# Side-chain variation at a nanobody interface with a lipoyl-binding domain

The surface this nanobody covers is a patch of β-strands and adjoining loops on a lipoyl-binding domain-containing protein from Ferroplasmaceae. It is rich in aliphatic side chains, glycine and proline, with polar residues scattered among them.

Target sequence: MPSIWNFEELGKAVVTQWYVKEGDSVKEGDPVCQIMAAKVTVEVPSPVTGTVKKIMAEMNQEISPGDPLMDVE

Starting nanobody: EVQLVESGGGLVQPGGSLTLSCAASGFTFPILVMAWYRQAPGKKRELVAGINERGDTDYMDSVKGRFTISRDNAKNSVYLQMNSLRAEDTAVYYCAAFDLPNGRANVYWGQGTLVTVSS

This is the structural model for those sequences.
């Protein structure tokens, strides 16, 4: 299947730190977590304003293309 | 439509230099991470260098001091300056973009540009 790559061969993407927890309020653009990809880190902004309902990617968990990080309501 | 287009590959002698470019289009916000990967014949694709939206960089060990990744966020472009090229650097070089459309992790790939280092 060509659409899903083996991350071990292409480098890994992981959540290195969460800045929010379930129940927190966030505004669009607020940094919510830090991810490492391609050996560099990046801060992920919230795509919407709302309340964090569920965090789906655990800290230090590898993430794959298409994986959701969190739900906001 | 999201698109990554590499250019700048070619044939070069050992010790020579090349600059690779990758232009990105169709993205709706600054791309979070851009990177160069390479794949030599018979080998698995490997990370060469990465750069985040702030300009922080990292490299695989064998290219440190010889290769420099840079980006121009206004043009949505990433570059790889390759100096002191060696035969072992021969590979197809791929541009990659890591982004989070709608909160979902995604990786986009270019079609690749061939770099050949040979006498």
């Amino acid at each position: 299947m060509p659409s899903i790559w083996n991350f071990e061969e292409l480098g890994k993407a992981v959540v290195t730190q969460w800045y929010v927890k379930e129940g927190d309020s966030v505004k669009e653009g607020d940094p919510v977590c830090q991810i490492m990809a391609a050996k560099v880190t990046v801060e992920v902004p919230s795509p919407v304003t709302g309340t964090v309902k569920k965090i789906m990617a655990e800290m230090n968990q590898e993430i794959s293309p298409g994986d959701p990080l969190m739900d906001v309501e | 439509e999201v698109q990554l287009v590499e250019s700048g590959g070619g044939l070069v002698q050992p010790g020579g230099s090349l600059t690779l470019s990758c232009a990105a289009s169709g993205f709706t916000f600054p791309i979070l991470v851009m990177a160069w990967y390479r794949q030599a014949p018979g080998k698995k694709r490997e990370l060469v260098a990465g750069i985040n939206e702030r300009g922080d960089t990292d490299y695989m060990d064998s290219v440190k001091g010889r290769f420099t990744i840079s980006r121009d966020n206004a043009k949505n472009s990433v570059y790889l300056q390759m100096n002191s090229l060696r035969a072992e650097d021969t590979a197809v070089y791929y541009c990659a973009a890591f982004d989070l459309p709608n909160g979902r992790a995604n990786v986009y790939w270019g079609q690749g540009t061939l770099v050949t280092v040979s006498s």

Numbering is sequential along each chain and follows no antibody scheme. At the outset, the binder's CDR1 and CDR2 lie against target residues A37 to V42, CDR3 forms backbone hydrogen bonds along the target loop from G66 to L69, and framework residues meet target L10.

All structures and outcomes here are computational predictions, based on how a model rates the interface, and none is measured. Each round is compared with the parent sequence, the best design up to that point.

## G103F + A105F

G103F + A105F is predicted to improve binding greatly and becomes the parent sequence. Both CDR3 positions keep their backbone hydrogen bonds and add side-chain packing: F103 against target S46, P47, M70 and V72, and F105 against target G11 to A13 and I63 to P65. Burying more surface probably explains the gain, although this round cannot divide the credit.

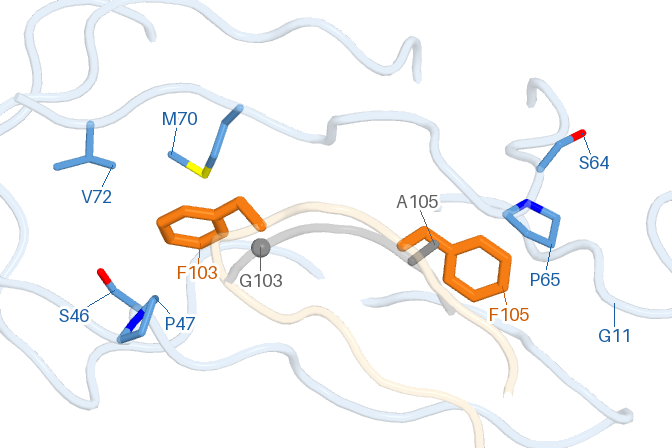
G103F and A105F, with old side chains in gray, new ones in orange and target residues, including G11, P47, P65 and M70, in blue. Only one of the repeated predictions is pictured each time, with dashes for its possible hydrogen bonds; the description keeps to bonds found in a majority of the models.

## E53D + T57V + F105Y

E53D + T57V + F105Y comes out ahead in the prediction, and all three mutations are carried forward. Y105 retains most of the phenylalanine's packing and adds a hydrogen bond to the backbone of target G11. In CDR2, D53 and V57 only graze target V42 and V40, respectively, while binder N52 gains contact with V42. Any of these changes could contribute.

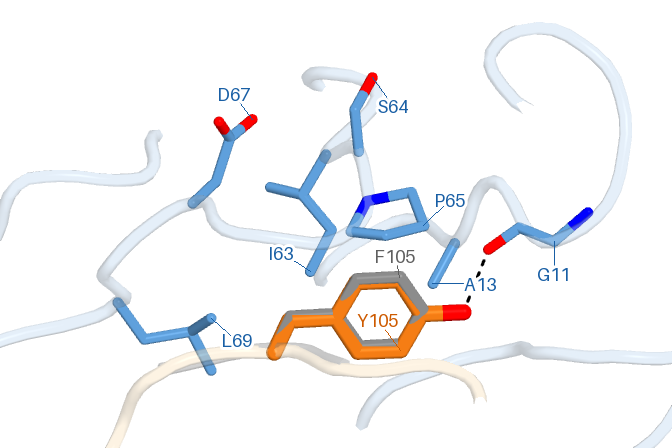
F105Y beside target G11, A13 and I63 to P65.

## Y105F

Reverting with Y105F leaves predicted binding about the same, and the parent sequence keeps tyrosine. The ring occupies the same site without the hydrogen bond to target G11. That bond therefore seems dispensable, and the preceding gain may owe more to the CDR2 mutations.

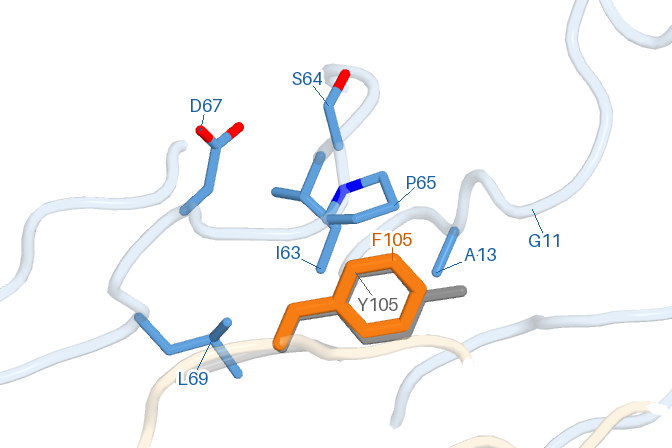
Y105F with target G11, A13 and I63 to P65.

## G50Y

G50Y is predicted to impair binding severely. The glycine lies just within reach of target A38 and V40. Tyrosine rests against V40, but binder L47 loses target A38, and binder N52 loses its hydrogen bond to target T41 and its contact with V42. The ring probably lacks room and shifts this side of the interface.

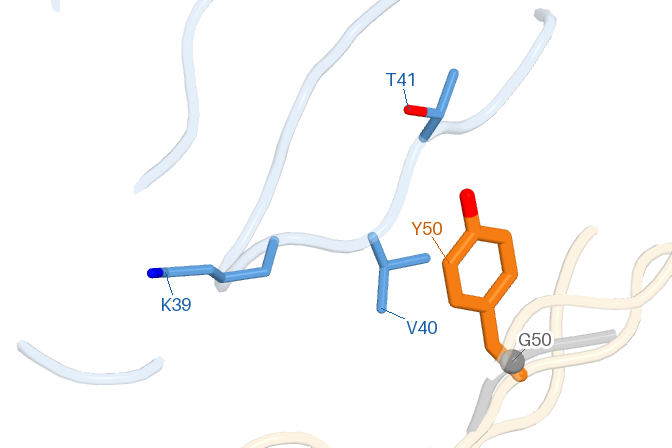
G50Y near target K39, V40 and T41, with the old binder laid onto the new pose.

## L32Y + F103G + Y105F

The prediction puts L32Y + F103G + Y105F far behind. In CDR1, Y32 keeps target V42 and reaches P45, while binder V33 and N52 both lose V42. G103 gives up the packing around target P47 and M70. Since Y105F alone is neutral, the cost probably arises at position 32, at 103 or from the combination.

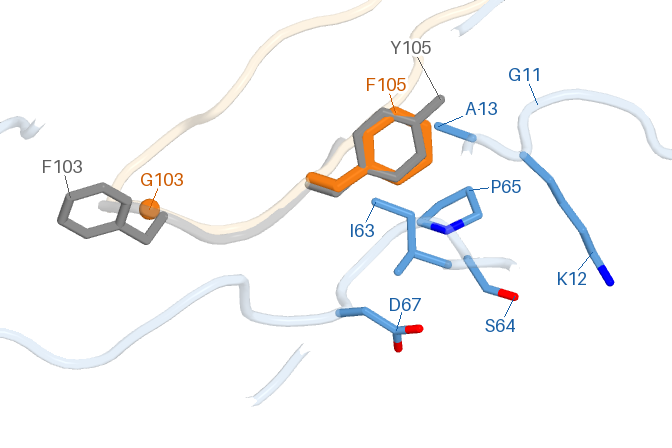
Y105F and F103G, with target G11 to A13 and I63 to P65.

## F103G

By itself, F103G comes out level with the parent sequence, which retains F103. Glycine loses the contacts with target S46, P47, M70 and V72 but preserves the backbone hydrogen bond with L69. A ring can thus touch a broad surface and add little. By inference, A105F is the likelier source of the first gain, and L32Y the likelier liability in the previous round.

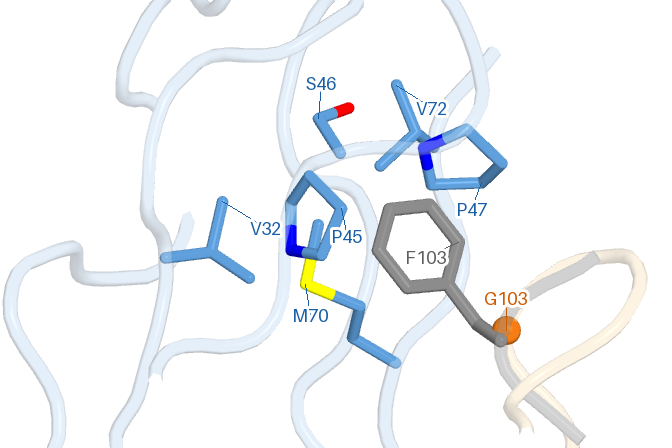
F103G beside target S46, P47, M70 and V72.

## Y59S

Y59S makes no appreciable difference to predicted binding and is not retained. Either side chain only brushes target K39, consistent with a peripheral position.

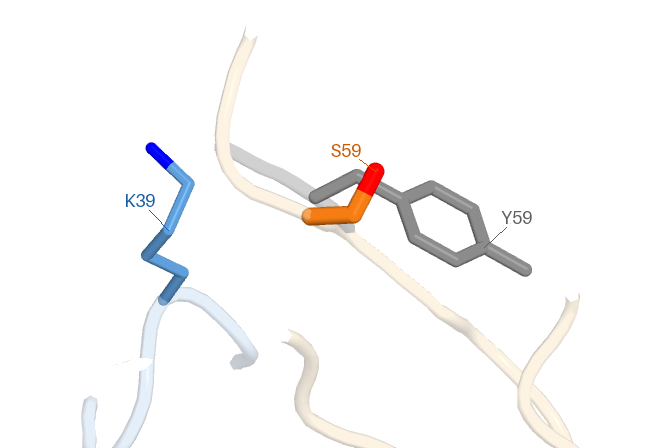
Y59S near target K39.

## G50A + F103L + Y105V

With G50A + F103L + Y105V, predicted binding is greatly impaired. A50 presses closer to target A38 and V40, and L103 still meets P47 and M70. Of the tyrosine's contacts, V105 keeps only target I63 and the backbone bond with G66. Because position 103 tolerates even glycine, the underfilled site at 105 and crowding at 50 are the more plausible causes.

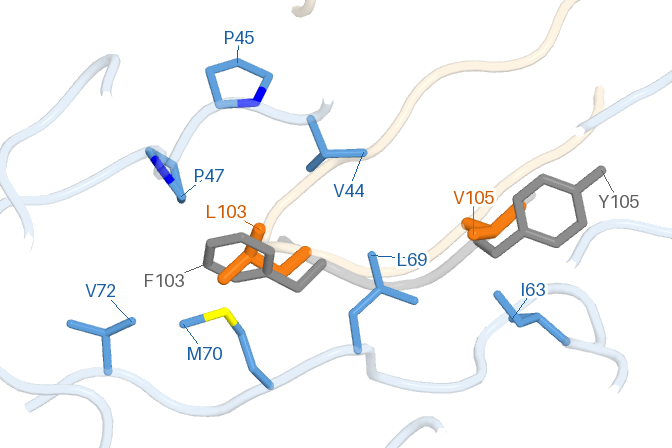
Y105V and F103L among target P47, I63, L69 and M70.

## R104I + Y105D

R104I + Y105D falls far behind in the prediction. Isoleucine loses the arginine's hydrogen bond to target G66 and its packing against P68. Aspartate stays beside target I63 to P65 but no longer reaches G11 or A13. A charge in this largely nonpolar site is probably costly, though neither mutation is tested alone.

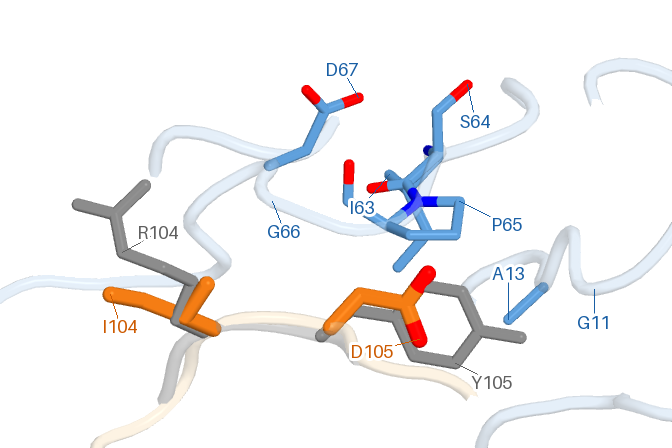
Y105D and R104I with target G11, A13 and I63 to D67.

## I51W

A large loss of binding is predicted for I51W. Both residues make only glancing contact with target V40, and the loss of binder R45's contact with target W5 also occurs in neutral rounds. The contacts do not explain the result; tryptophan may fit poorly within the nanobody itself.

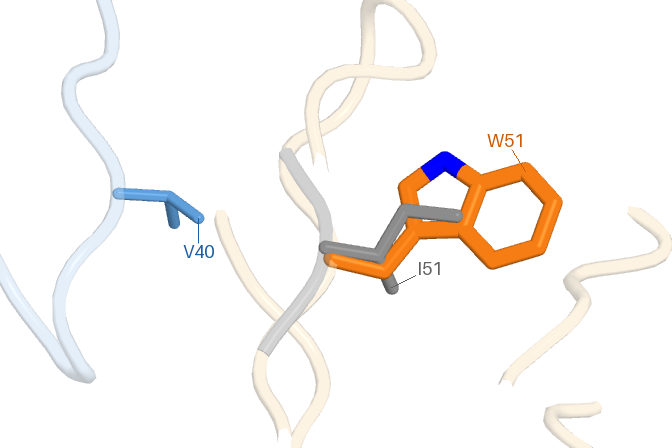
I51W near target V40.

## L100Y

L100Y comes out behind in the prediction. Leucine at this CDR3 position sits against target V44 and L69, and tyrosine keeps both while adding I35. The aliphatic patch may accommodate a large ring with a polar tip less comfortably, despite the extra contact.

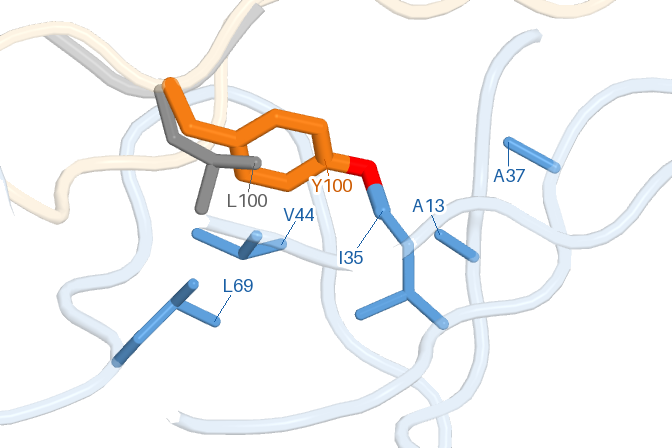
L100Y against target I35, V44 and L69.

## V33G + L100N + Y105F

V33G + L100N + Y105F is predicted to impair binding sharply. Glycine removes the valine's packing against target V40 and V42, and N100 holds V44 but loses L69. New hydrogen bonds from binder R54 to target T41 do not make up the difference. With Y105F neutral alone, lost hydrophobic contact at 33, 100 or both is the likely cause.

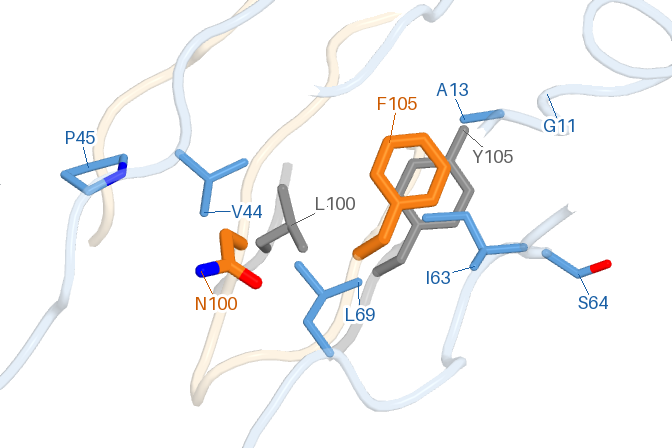
Y105F and L100N with target G11, A13, V44, I63 and L69.

## N52T + D56L + V57L

The prediction is essentially unchanged by N52T + D56L + V57L, so the parent sequence stands. T52 still covers target V40 and V42 but lacks the hydrogen bond to T41, which appears not to be essential. Binder positions 56 and 57 remain at the fringe, near target V40.

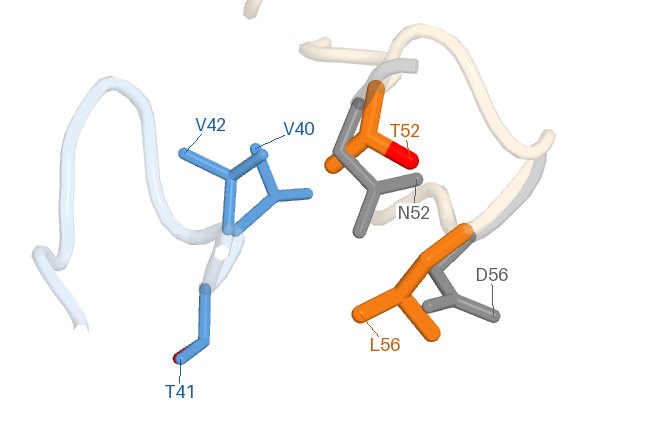
N52T and D56L beside target V40, T41 and V42.

## L32Y + I51V + Y105V

L32Y + I51V + Y105V trails the parent sequence in the prediction. Y32 again reaches target P45 as binder V33 loses target V42, while position 51 stays marginal. V105 touches target A13 and L69 but gives up I63 to P65 and the hydrogen bonds to G11 and D67. Both L32Y and Y105V appear in earlier unfavorable combinations, and either could be responsible.

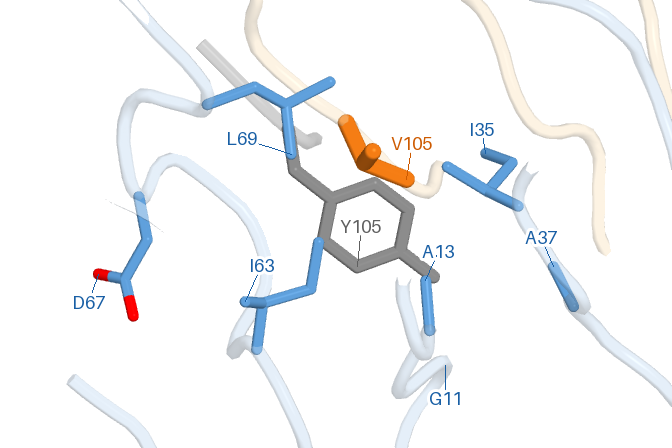
Y105V among target G11, A13, I63 and L69.

## Y105Q + V107Y

For Y105Q + V107Y, the model predicts strongly impaired binding. Glutamine reproduces the tyrosine's hydrogen bonds but loses its packing against target G11 and A13. Y107 keeps target G11 and exchanges P65 for L10, and binder L100 loses target L69. Hydrogen bonds may be no substitute for a ring at 105, although bulk at 107 could also account for the result.

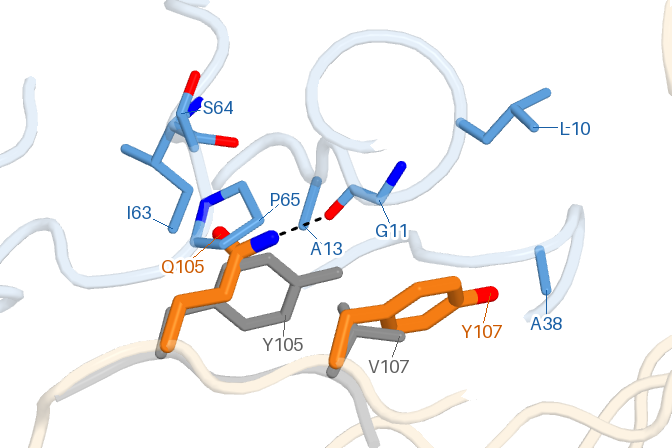
Y105Q and V107Y with target L10, G11, A13 and P65.

## I51V + D56N + Y59R

I51V + D56N + Y59R comes out neither ahead nor behind and is not carried forward. Before and after, positions 51 and 56 skim target V40 and position 59 skims K39. These edge positions seem to accept such changes, including a smaller aliphatic residue at 51.

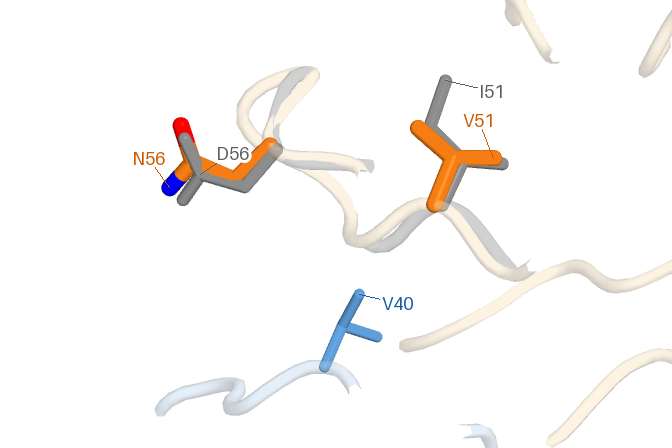
I51V and D56N near target V40.

## L100V

L100V is predicted to improve binding and enters the parent sequence. Valine keeps the leucine's contacts with target V44 and L69, while binder L32 now reaches V44 and binder Y105 reaches target I35. The shorter side chain plausibly lets its neighbors settle closer while remaining hydrophobic, a combination that neither tyrosine nor asparagine offers.

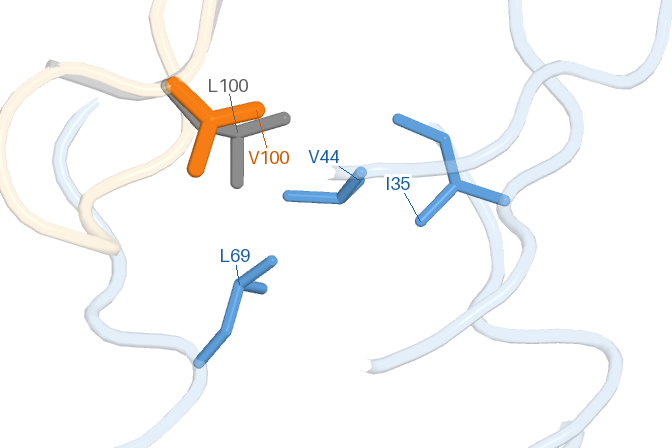
L100V against target I35, V44 and L69.

## R54G + V100I + Y105L

Against the updated parent sequence, R54G + V100I + Y105L comes out behind in the prediction. Position 54 has no persistent target contact in either form. I100 adds target I35, but binder L32 loses target V44, and L105 lacks the tyrosine's contacts with G11 and I35. This fits a preference for a compact residue at 100 and a ring at 105, without isolating either.

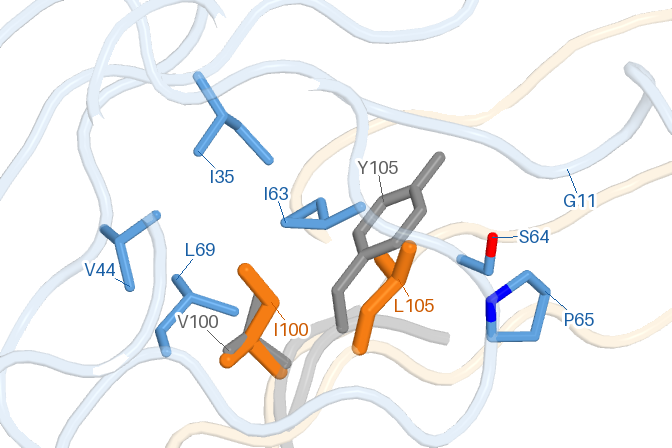
Y105L and V100I among target G11, I35, V44, I63 and L69.

## N52H + D53I + V107Y

N52H + D53I + V107Y is predicted to impair binding greatly. H52 keeps target V42 but loses V40 and the hydrogen bond to T41, and I53 loses the aspartate's light contact with V42. Y107 meets target G11 and P65 as valine does, while binder F98 loses target A37. Disturbed CDR2 packing and bulk at 107 are both possible explanations.

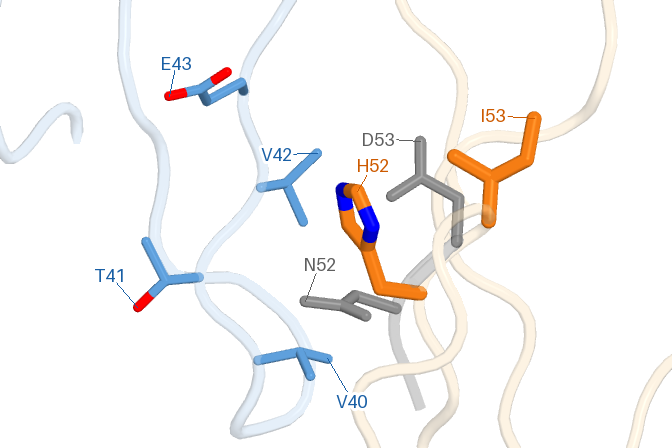
N52H and D53I beside target V40 to E43.

## E53D + T57V + L100V + G103F + A105Y

The best design of the series carries these mutations relative to the starting nanobody and comes out far ahead of it in the prediction, with a confidently modelled interface.

Final sequence: EVQLVESGGGLVQPGGSLTLSCAASGFTFPILVMAWYRQAPGKKRELVAGINDRGDVDYMDSVKGRFTISRDNAKNSVYLQMNSLRAEDTAVYYCAAFDVPNFRYNVYWGQGTLVTVSS

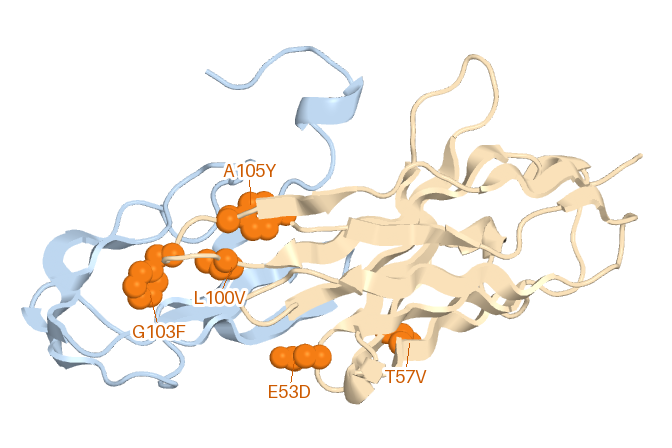
The final complex, with the target in pale blue, the binder in pale orange and side chains that differ from the start as orange spheres.

## What the predictions favor

The predictions favor a CDR3 that hydrogen-bonds to the target backbone at G66, D67 and L69 and fills the nonpolar sites alongside. Binder position 105 does best with tyrosine or phenylalanine, lying between target G11 and A13 and the I63 to P65 loop. Every variant that replaces this ring with a nonaromatic residue falls behind, though each carries other mutations too. At position 100, facing target V44 and L69, single mutations rank valine above leucine and leucine above tyrosine. F103 covers considerable surface, but its ring appears optional.

Over target V40 and V42, the favored designs keep the binder's aliphatic L32 and V33, a small asparagine or threonine at 52, and glycine at 50. They also retain R104 and V107 in CDR3, whereas peripheral positions 56 and 59 accept varied chemistry.

The clearest thing to avoid is a bulky aromatic residue at binder position 50, 51 or 100. Evidence from combined mutations also counts against tyrosine at 32 or 107, a charge at 105, and the removal of hydrophobic side chains at 33 and 100.